# Designing a minibinder for a CheW-like domain

The target is a CheW-like domain-containing protein from Verrucomicrobiota.

Target sequence: MKHRQFITFFIGDDLFGVDILLVREINRNFEVTPVDRAPSFVHGLLNLRGQIVTVINLALRLGLESKSPSSKTCSIIFKTNKDLSALQIEDFSQETSPDLVGLLVDKVGDVLIFDEEDIDHMPILSERIGSKFVNGVIKLNDRLLVTLNVSALFEFN

Starting binder sequence: LPFDNDLDIDIGKSSVVIVKYGGKTFSAYVKRLSKNLVMIKIVEDETGEELTILIYYFNNNDEDSKRKTKEQIIKDVKEVIEEYVQ

Here is the predicted structure of the unmutated complex.
């Protein structure tokens, strides 16, 4: 029996999540340095207390509508692949990125706990969201929680 | 010392560490998410403004891991608060 914990967050009314073990920090600072000639979904470079984090706009990465920032807008900052390896987490093979990266989201949600069996790893492809970005779907009482493939989100060039 | 016992609270329980800096009061809410995982939410008390959420993984069976994690938490919380006040 394995329990999974997800930090959840919103794009509009759509609920997404990632394994909380992948997350380093959730930060509300919007000030970024623009990156010339980057893909349109690259929000910019965040200076996180002396470390440079590449932040992407999750809505745009998923092909969804992007809202103007509000007081609830935040960045989900991930541990690097090196950070995760150094933690030596038992039975853990998920990856993020070799670099410090983050997702700009509309609003952070709750941390939710699920049994591994509750995760549908073969979800029906959404016309709005590419299947390569989705690890699975979890049915909640009033909506679906779409779990994201973090490493796929940051594979671009 | 702040956060000394906060990695030892029961799973699912919370504690709070109060930090006063720059004429302001902050609450660092610590929640034990699992045996090896804590989440810290930093709030400016007067306004209720949420500054940052920090997430720490540590080996609960390794006292050096716990000690290093406490030191990192103290450092990070102070830096977040100092940056906010500036």
């Amino acid at each position: 029996m394995k329990h999974r914990q997800f930090i959840t967050f919103f794009i509009g009314d759509d609920l997404f999540g990632v394994d909380i073990l992948l997350v380093r920090e959730i930060n509300r600072n919007f000030e970024v340095t623009p990156v010339d000639r980057a893909p349109s979904f690259v929000h910019g470079l965040l200076n996180l207390r002396g470390q440079i984090v590449t932040v992407i706009n999750l809505a745009l990465r998923l092909g969804l509508e992007s809202k103007s920032p509000s007081s609830k807008t935040c960045s989900i900052i991930f541990k690097t692949n090196k950070d995760l390896s150094a933690l030596q987490i038992e039975d853990f093979s998920q990856e993020t990125s070799p670099d410090l990266v983050g997702l700009l989201v509309d609003k952070v949600g709750d941390v939710l706990i699920f049994d591994e069996e509750d995760i549908d790893h073969m979800p029906i492809l959404s016309e709005r969201i590419g299947s390569k970005f989705v690890n699975g779907v979890i049915k909640l009482n009033d909506r679906l929680l779409v779990t994201l493939n973090v490493s796929a989100l940051f594979e671009f060039n | 010392l702040p956060f000394d016992n906060d990695l030892d609270i029961d799973i699912g329980k919370s504690s709070v560490v109060i930090v006063k800096y720059g004429g302001k009061t902050f609450s660092a809410y610590v929640k034990r998410l699992s045996k090896n995982l804590v989440m810290i939410k930093i709030v400016e008390d007067e306004t209720g403004e949420e500054l940052t959420i920090l997430i720490y993984y540590f080996n609960n069976n390794d006292e050096d891991s716990k000690r290093k994690t406490k030191e990192q938490i103290i450092k990070d919380v102070k830096e977040v608060i100092e940056e906010y006040v500036q």

All structures and binding effects here are predictions, so experiments might show something different.

## Round 1

For binding, is swapping the binder's L to F at position 54 an improvement or a regression over the starting design?

Prediction: An improvement.

On the binder's fourth strand, L54 rests against the target's E25. F54 keeps that contact and also reaches the target's R49, perhaps because a broad ring can cover the carbon stems of both charged side chains. This variant becomes the running best.

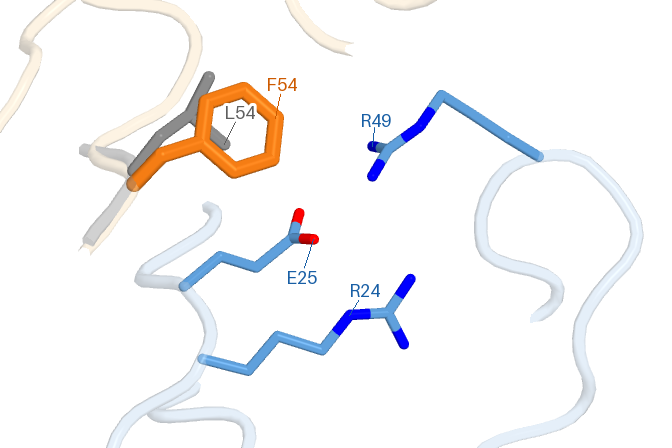
L to F at position 54 beside target R24, E25 and R49, with the old side chain gray, the new one orange and target residues blue. In every panel, a dashed line is a polar contact in that particular model; the text counts only contacts that most of the models share.

## Round 2

What is the verdict on Y to L at position 57?

Prediction: Strongly detrimental.

Y57, also on strand 4, nestles against the target's L21, L87 and I89. With leucine, the binder cannot be reliably placed on the target. Being hydrophobic is apparently not enough here, and the patch may need the ring's reach and flat shape. Y57 stays.

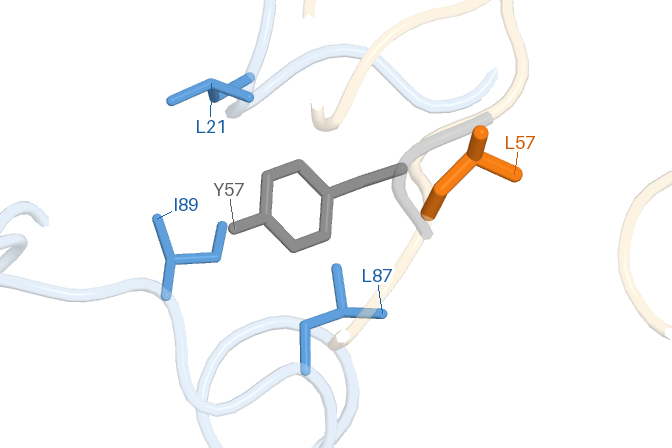
Y to L at position 57, overlaid on the earlier pose, with target L21, L87 and I89.

## Round 3

How does the binder fare with N to G at position 5, M to L at 39, T to R at 52 and N to D at 61?

Prediction: It fares far worse than the running best.

On strand 4, R52 gains a salt bridge to target E25 and contact with N27, but brings its positive charge near target R49, which binder F54 and V80 stop contacting. On strand 3, L39 only grazes target V111, where methionine fitted closely. Loop positions 5 and 61 make no lasting contact. Repulsion is a plausible cause, though no swap is isolated, and none is kept.

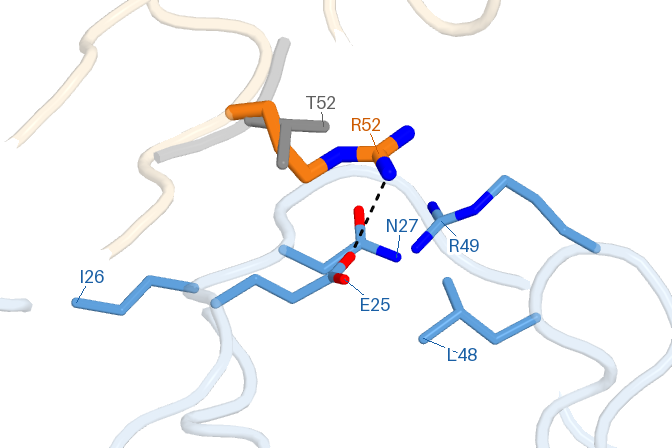
T to R at position 52, with target E25, I26, N27, L48 and R49.

## Round 4

Is F to K at position 54 an improvement or a regression?

Prediction: A large regression.

The ring lay against target E25 and R49, whereas lysine yields no dependable bound arrangement. Lysine could in principle pair with E25, but losing the ring and adding a positive charge near R49 probably outweigh that. F54 remains.

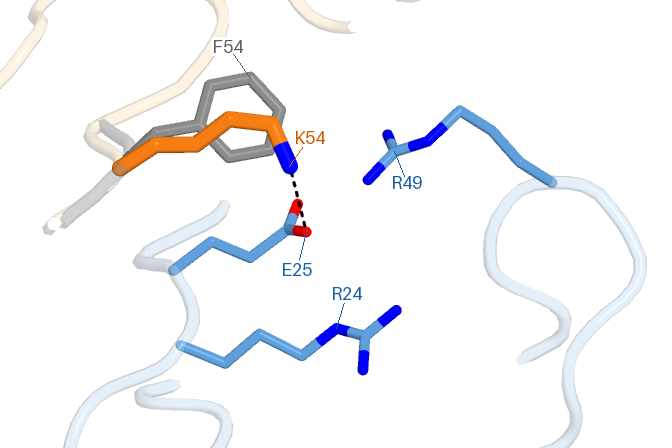
F to K at position 54, with target R24, E25 and R49.

## Round 5

What is the verdict on L to Q at position 33, I to S at 53, F to W at 54 and E to F at 79?

Prediction: Strongly detrimental.

In the running best, L33 on strand 2 and I53 on strand 4 hydrogen-bond through their backbones to target Q5 and I26, respectively. F54 meets target E25 and R49, and the helix residue E79 skims R49. The variant has no trustworthy placement. Serine may weaken the strand, or tryptophan may be too bulky, but we cannot separate these effects. All four swaps are dropped.

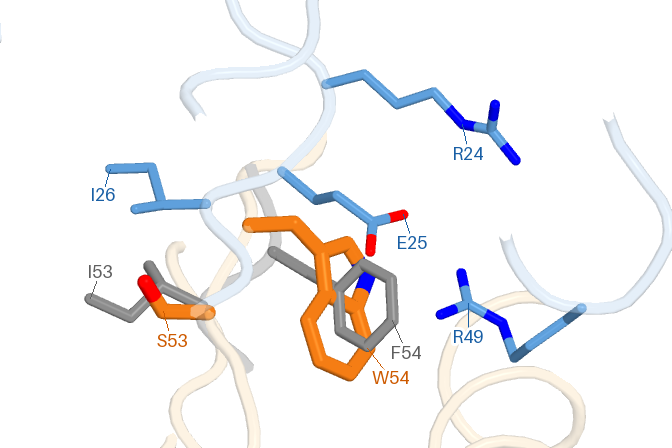
F to W at position 54 and I to S at 53, overlaid on the earlier pose, with target R24, E25, I26 and R49.

## Round 6

How does the binder fare with L to V at position 33, L to V at 51, F to M at 54 and E to K at 83?

Prediction: It fares much worse.

V33 loses the hydrogen bond to target Q5, and V51 keeps only a faint contact with target R28. M54 still meets target E25 but misses R49, and K83 on the helix loses glutamate's light contact with that arginine. Binder T52 gains hydrogen bonds to target E25 and I26, and binder I55 reaches target I7, but these apparently do not compensate. The running best stands.

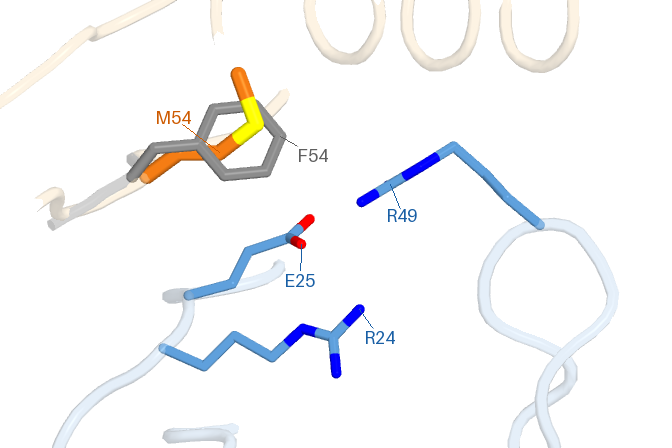
F to M at position 54, with target R24, E25 and R49.

## Round 7

Does I to E at position 55 bring an improvement or a regression?

Prediction: A severe regression.

I55 tucks against the target's I20 and V23 while its backbone pairs with target R24. With glutamate, no convincing complex emerges. Burying a charge among hydrophobic side chains means stripping away its water, which is likely too costly. I55 stays.

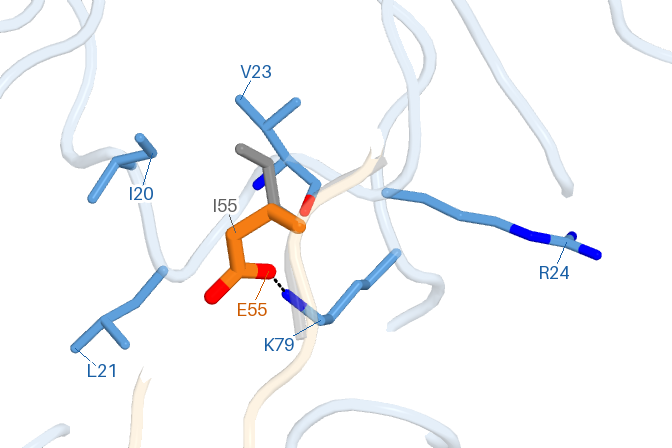
I to E at position 55, with target I20, L21, V23, R24 and K79.

## Round 8

And the verdict on V to Y at position 80?

Prediction: Highly detrimental.

From the binder's helix, V80 leans on target R49. Tyrosine merely brushes target N27, N29 and R49, suggesting that it is too large to settle into valine's place. Binder T52 gains a hydrogen bond to the backbone of target I26, but the swap is discarded.

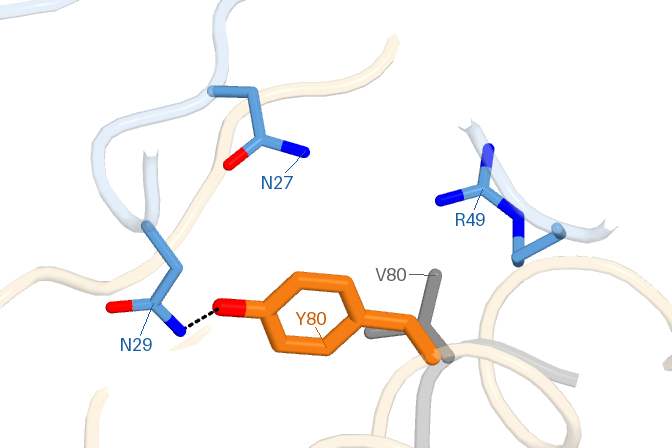
V to Y at position 80, with target N27, N29 and R49.

## Round 9

How does T to V at position 52 fare against the running best?

Prediction: It fares better.

T52 only skims target E25, I26 and N27, whereas valine sits snugly against E25 and N27. Both residues are branched and suit a strand, but valine has a methyl in place of the hydroxyl. A compact nonpolar surface seems to fit here even though the neighbors are polar. V52 joins F54 in the running best.

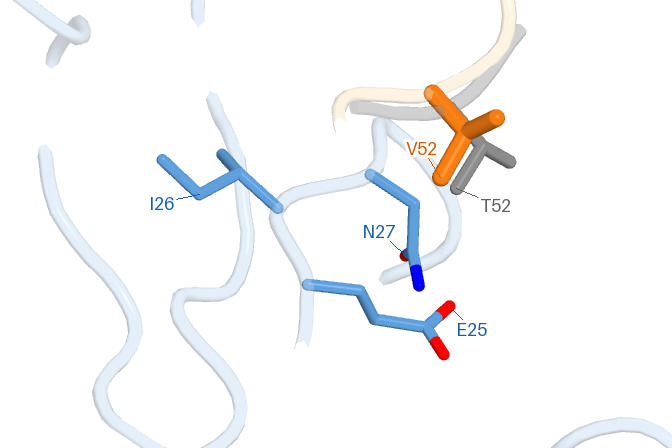
T to V at position 52, with target E25, I26 and N27.

## Round 10

Is combining L to V at position 37, E to D at 50, V to A at 52 and I to F at 53 an improvement or a regression?

Prediction: A large regression.

The shortened side chains all loosen their contacts: V37 on strand 3 hardly reaches target L21, D50 loses the salt bridge to target R28, and A52 lets go of target E25. F53 preserves the backbone pairing with target I26 and lies against it, but F54 loses target R49. Binder E49 and L51 now engage R28, and binder E79 engages R49. Lost reach may outweigh these gains, and nothing is carried forward.

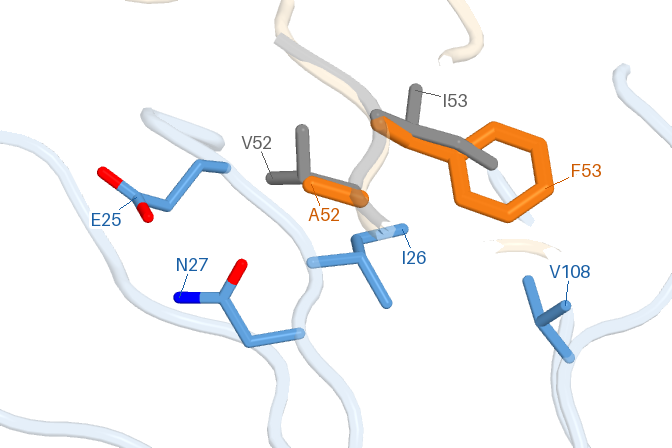
I to F at position 53 and V to A at 52, with target E25, I26, N27 and V108.

## Round 11

What is the verdict on K to I at position 31?

Prediction: Detrimental.

Neither residue at this strand 2 position holds a contact with the target, so the contacts do not explain the result. K31 is retained.

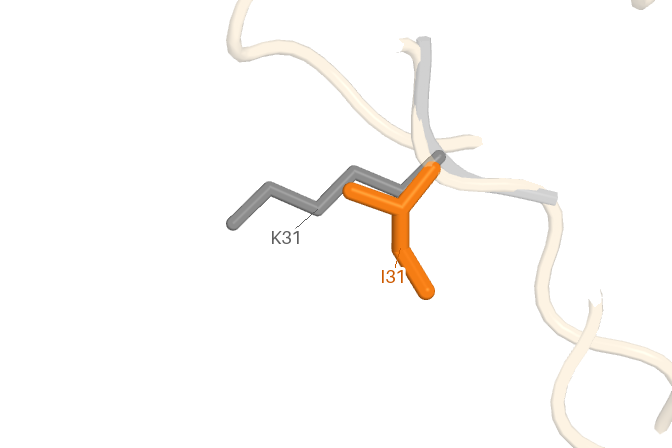
K to I at position 31, with no target residue near enough to draw.

## Round 12

How does the binder fare with L to H at position 1, I to L at 11, S to G at 34 and E to D at 79?

Prediction: It fares better.

Loop positions 1 and 11 have no persistent target contact before or after. G34 on strand 2 gives up a glancing contact with target Q5, and D79 grazes target R49 as glutamate did. These contacts leave the gain unexplained, and no single swap can take the credit. All four enter the running best.

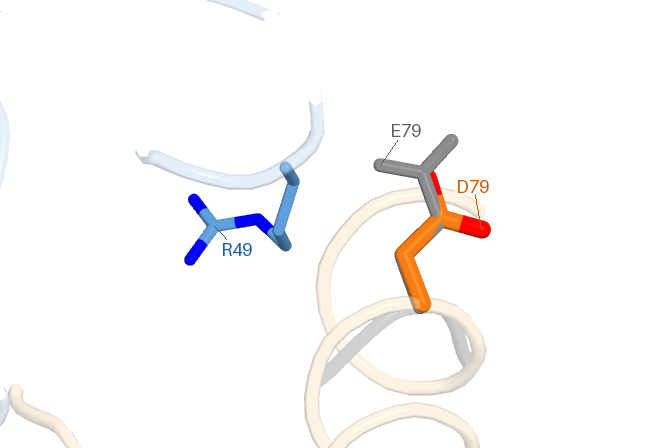
E to D at position 79, with target R49.

## Round 13

Do L to N at position 33, M to W at 39, D to A at 79 and E to W at 83 add up to an improvement or a regression?

Prediction: A large regression.

W39 adds target I20 to its V111 contact, and W83 settles against target N47 and R49. N33 hydrogen-bonds to target Q5, A79 still skims R49, and binder V80 regains contact with that arginine. However, binder L37 and I53 lose their close fit with target L21 and I26. The bulky tryptophans may displace more useful contacts, though neither is tested alone. The swaps are dropped.

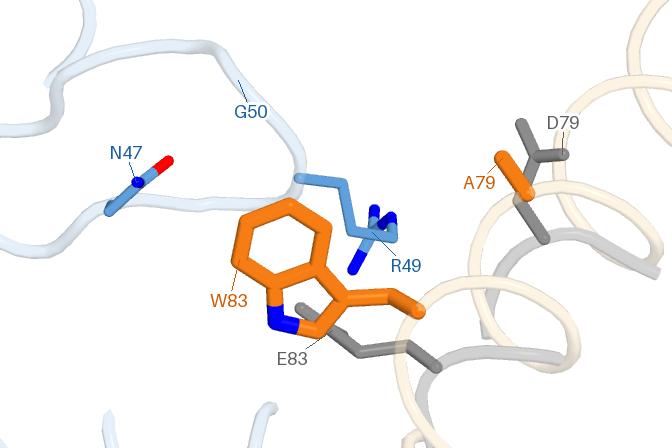
E to W at position 83 and D to A at 79, with target N47, R49 and G50.

## Round 14

What is the verdict on L to I at position 11, V to I at 52, F to L at 54 and D to E at 79?

Prediction: Strongly detrimental.

The contacts offer little explanation. Positions 52 and 54 meet target E25 before and after, 79 stays marginal, and 11 stays unengaged. In this running best F54 no longer rests on target R49, so that contact may not be the ring's whole value. Undoing the favorable swap of round 1 probably contributes, and isoleucine might crowd position 52. The running best is unchanged.

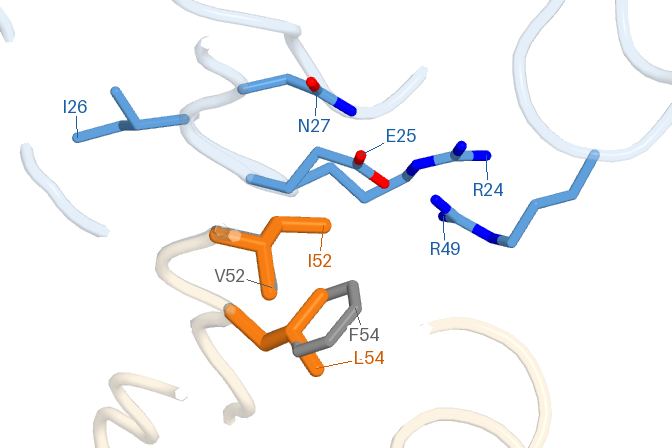
V to I at position 52 and F to L at 54, with target R24, E25, I26, N27 and R49.

## Round 15

How does the binder fare with L to I at position 7, A to V at 28, N to D at 61 and D to A at 79?

Prediction: It fares about equally.

Loop positions 7 and 61 and strand position 28 make no lasting target contact, and A79 brushes target R49 as aspartate did. Binder V80 gains contact with R49, while M39 and I53 ease away from target V111 and I26. These shifts may offset each other, and an acid at 79 appears dispensable. The swaps are not adopted.

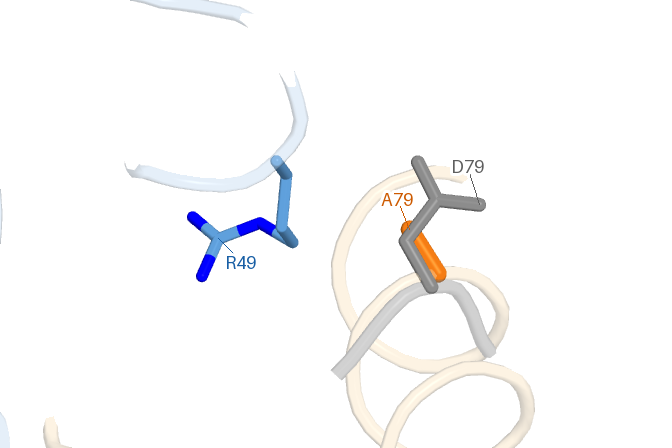
D to A at position 79, with target R49.

## Round 16

Is L to F at position 37 an improvement or a regression?

Prediction: A regression.

The ring keeps leucine's contact with target L21 and adds I20, while binder L33 reaches target V111. Yet binder M39 and I53 lose their fit against target V111 and I26, suggesting that the extra bulk shifts the neighboring strands. L37 stays.

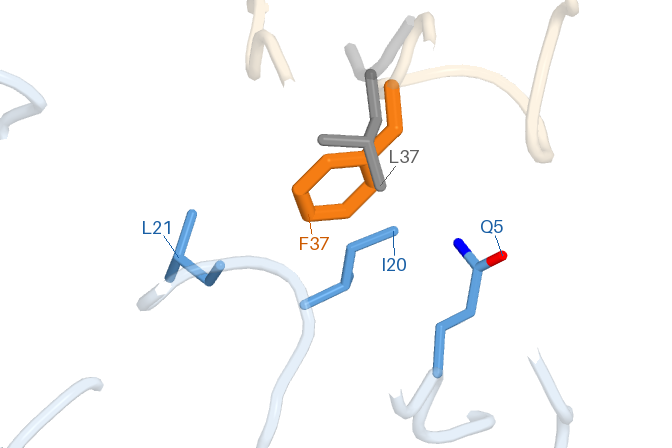
L to F at position 37, with target Q5, I20 and L21.

## What does this target want from a binder?

The overall best is the round 12 design, predicted to bind far better than the start. It carries H1, L11, G34, V52, F54 and D79.

Final sequence: HPFDNDLDIDLGKSSVVIVKYGGKTFSAYVKRLGKNLVMIKIVEDETGEELVIFIYYFNNNDEDSKRKTKEQIIKDVKDVIEEYVQ

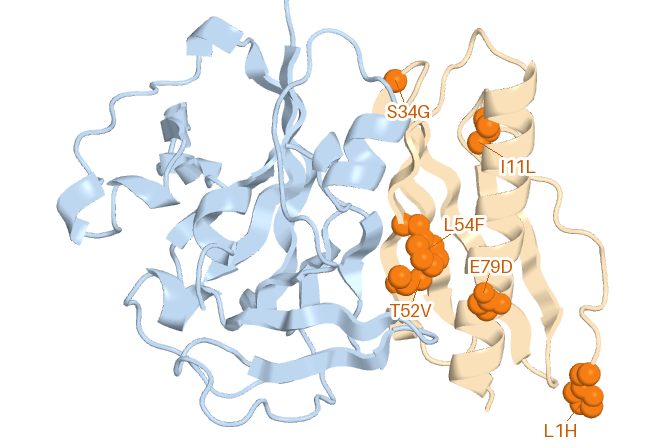
The final complex, with the target pale blue, the binder pale orange and side chains that differ from the start as orange spheres.

The predictions favor a binder strand whose backbone pairs with target I26 and R24 through positions 53 and 55. Along it, they favor compact, nonpolar V52 and aromatic F54 against target E25, hydrophobic I55 against target I20 and V23, and the ring of Y57 on target L21, L87 and I89. Around this core, binder E50 forms a salt bridge with target R28, L37 and M39 cover target L21 and V111, and the L33 backbone bonds to target Q5.

They argue against lysine at binder position 54, glutamate at 55, leucine at 57, isoleucine at 31, and bulky rings at 37 or 80. Less certainly, since those swaps come in groups, they disfavor a positive charge at 52 and shorter side chains at 37, 50 and 52. Overall, they favor a closer fit along the paired strand over new contacts that displace existing ones.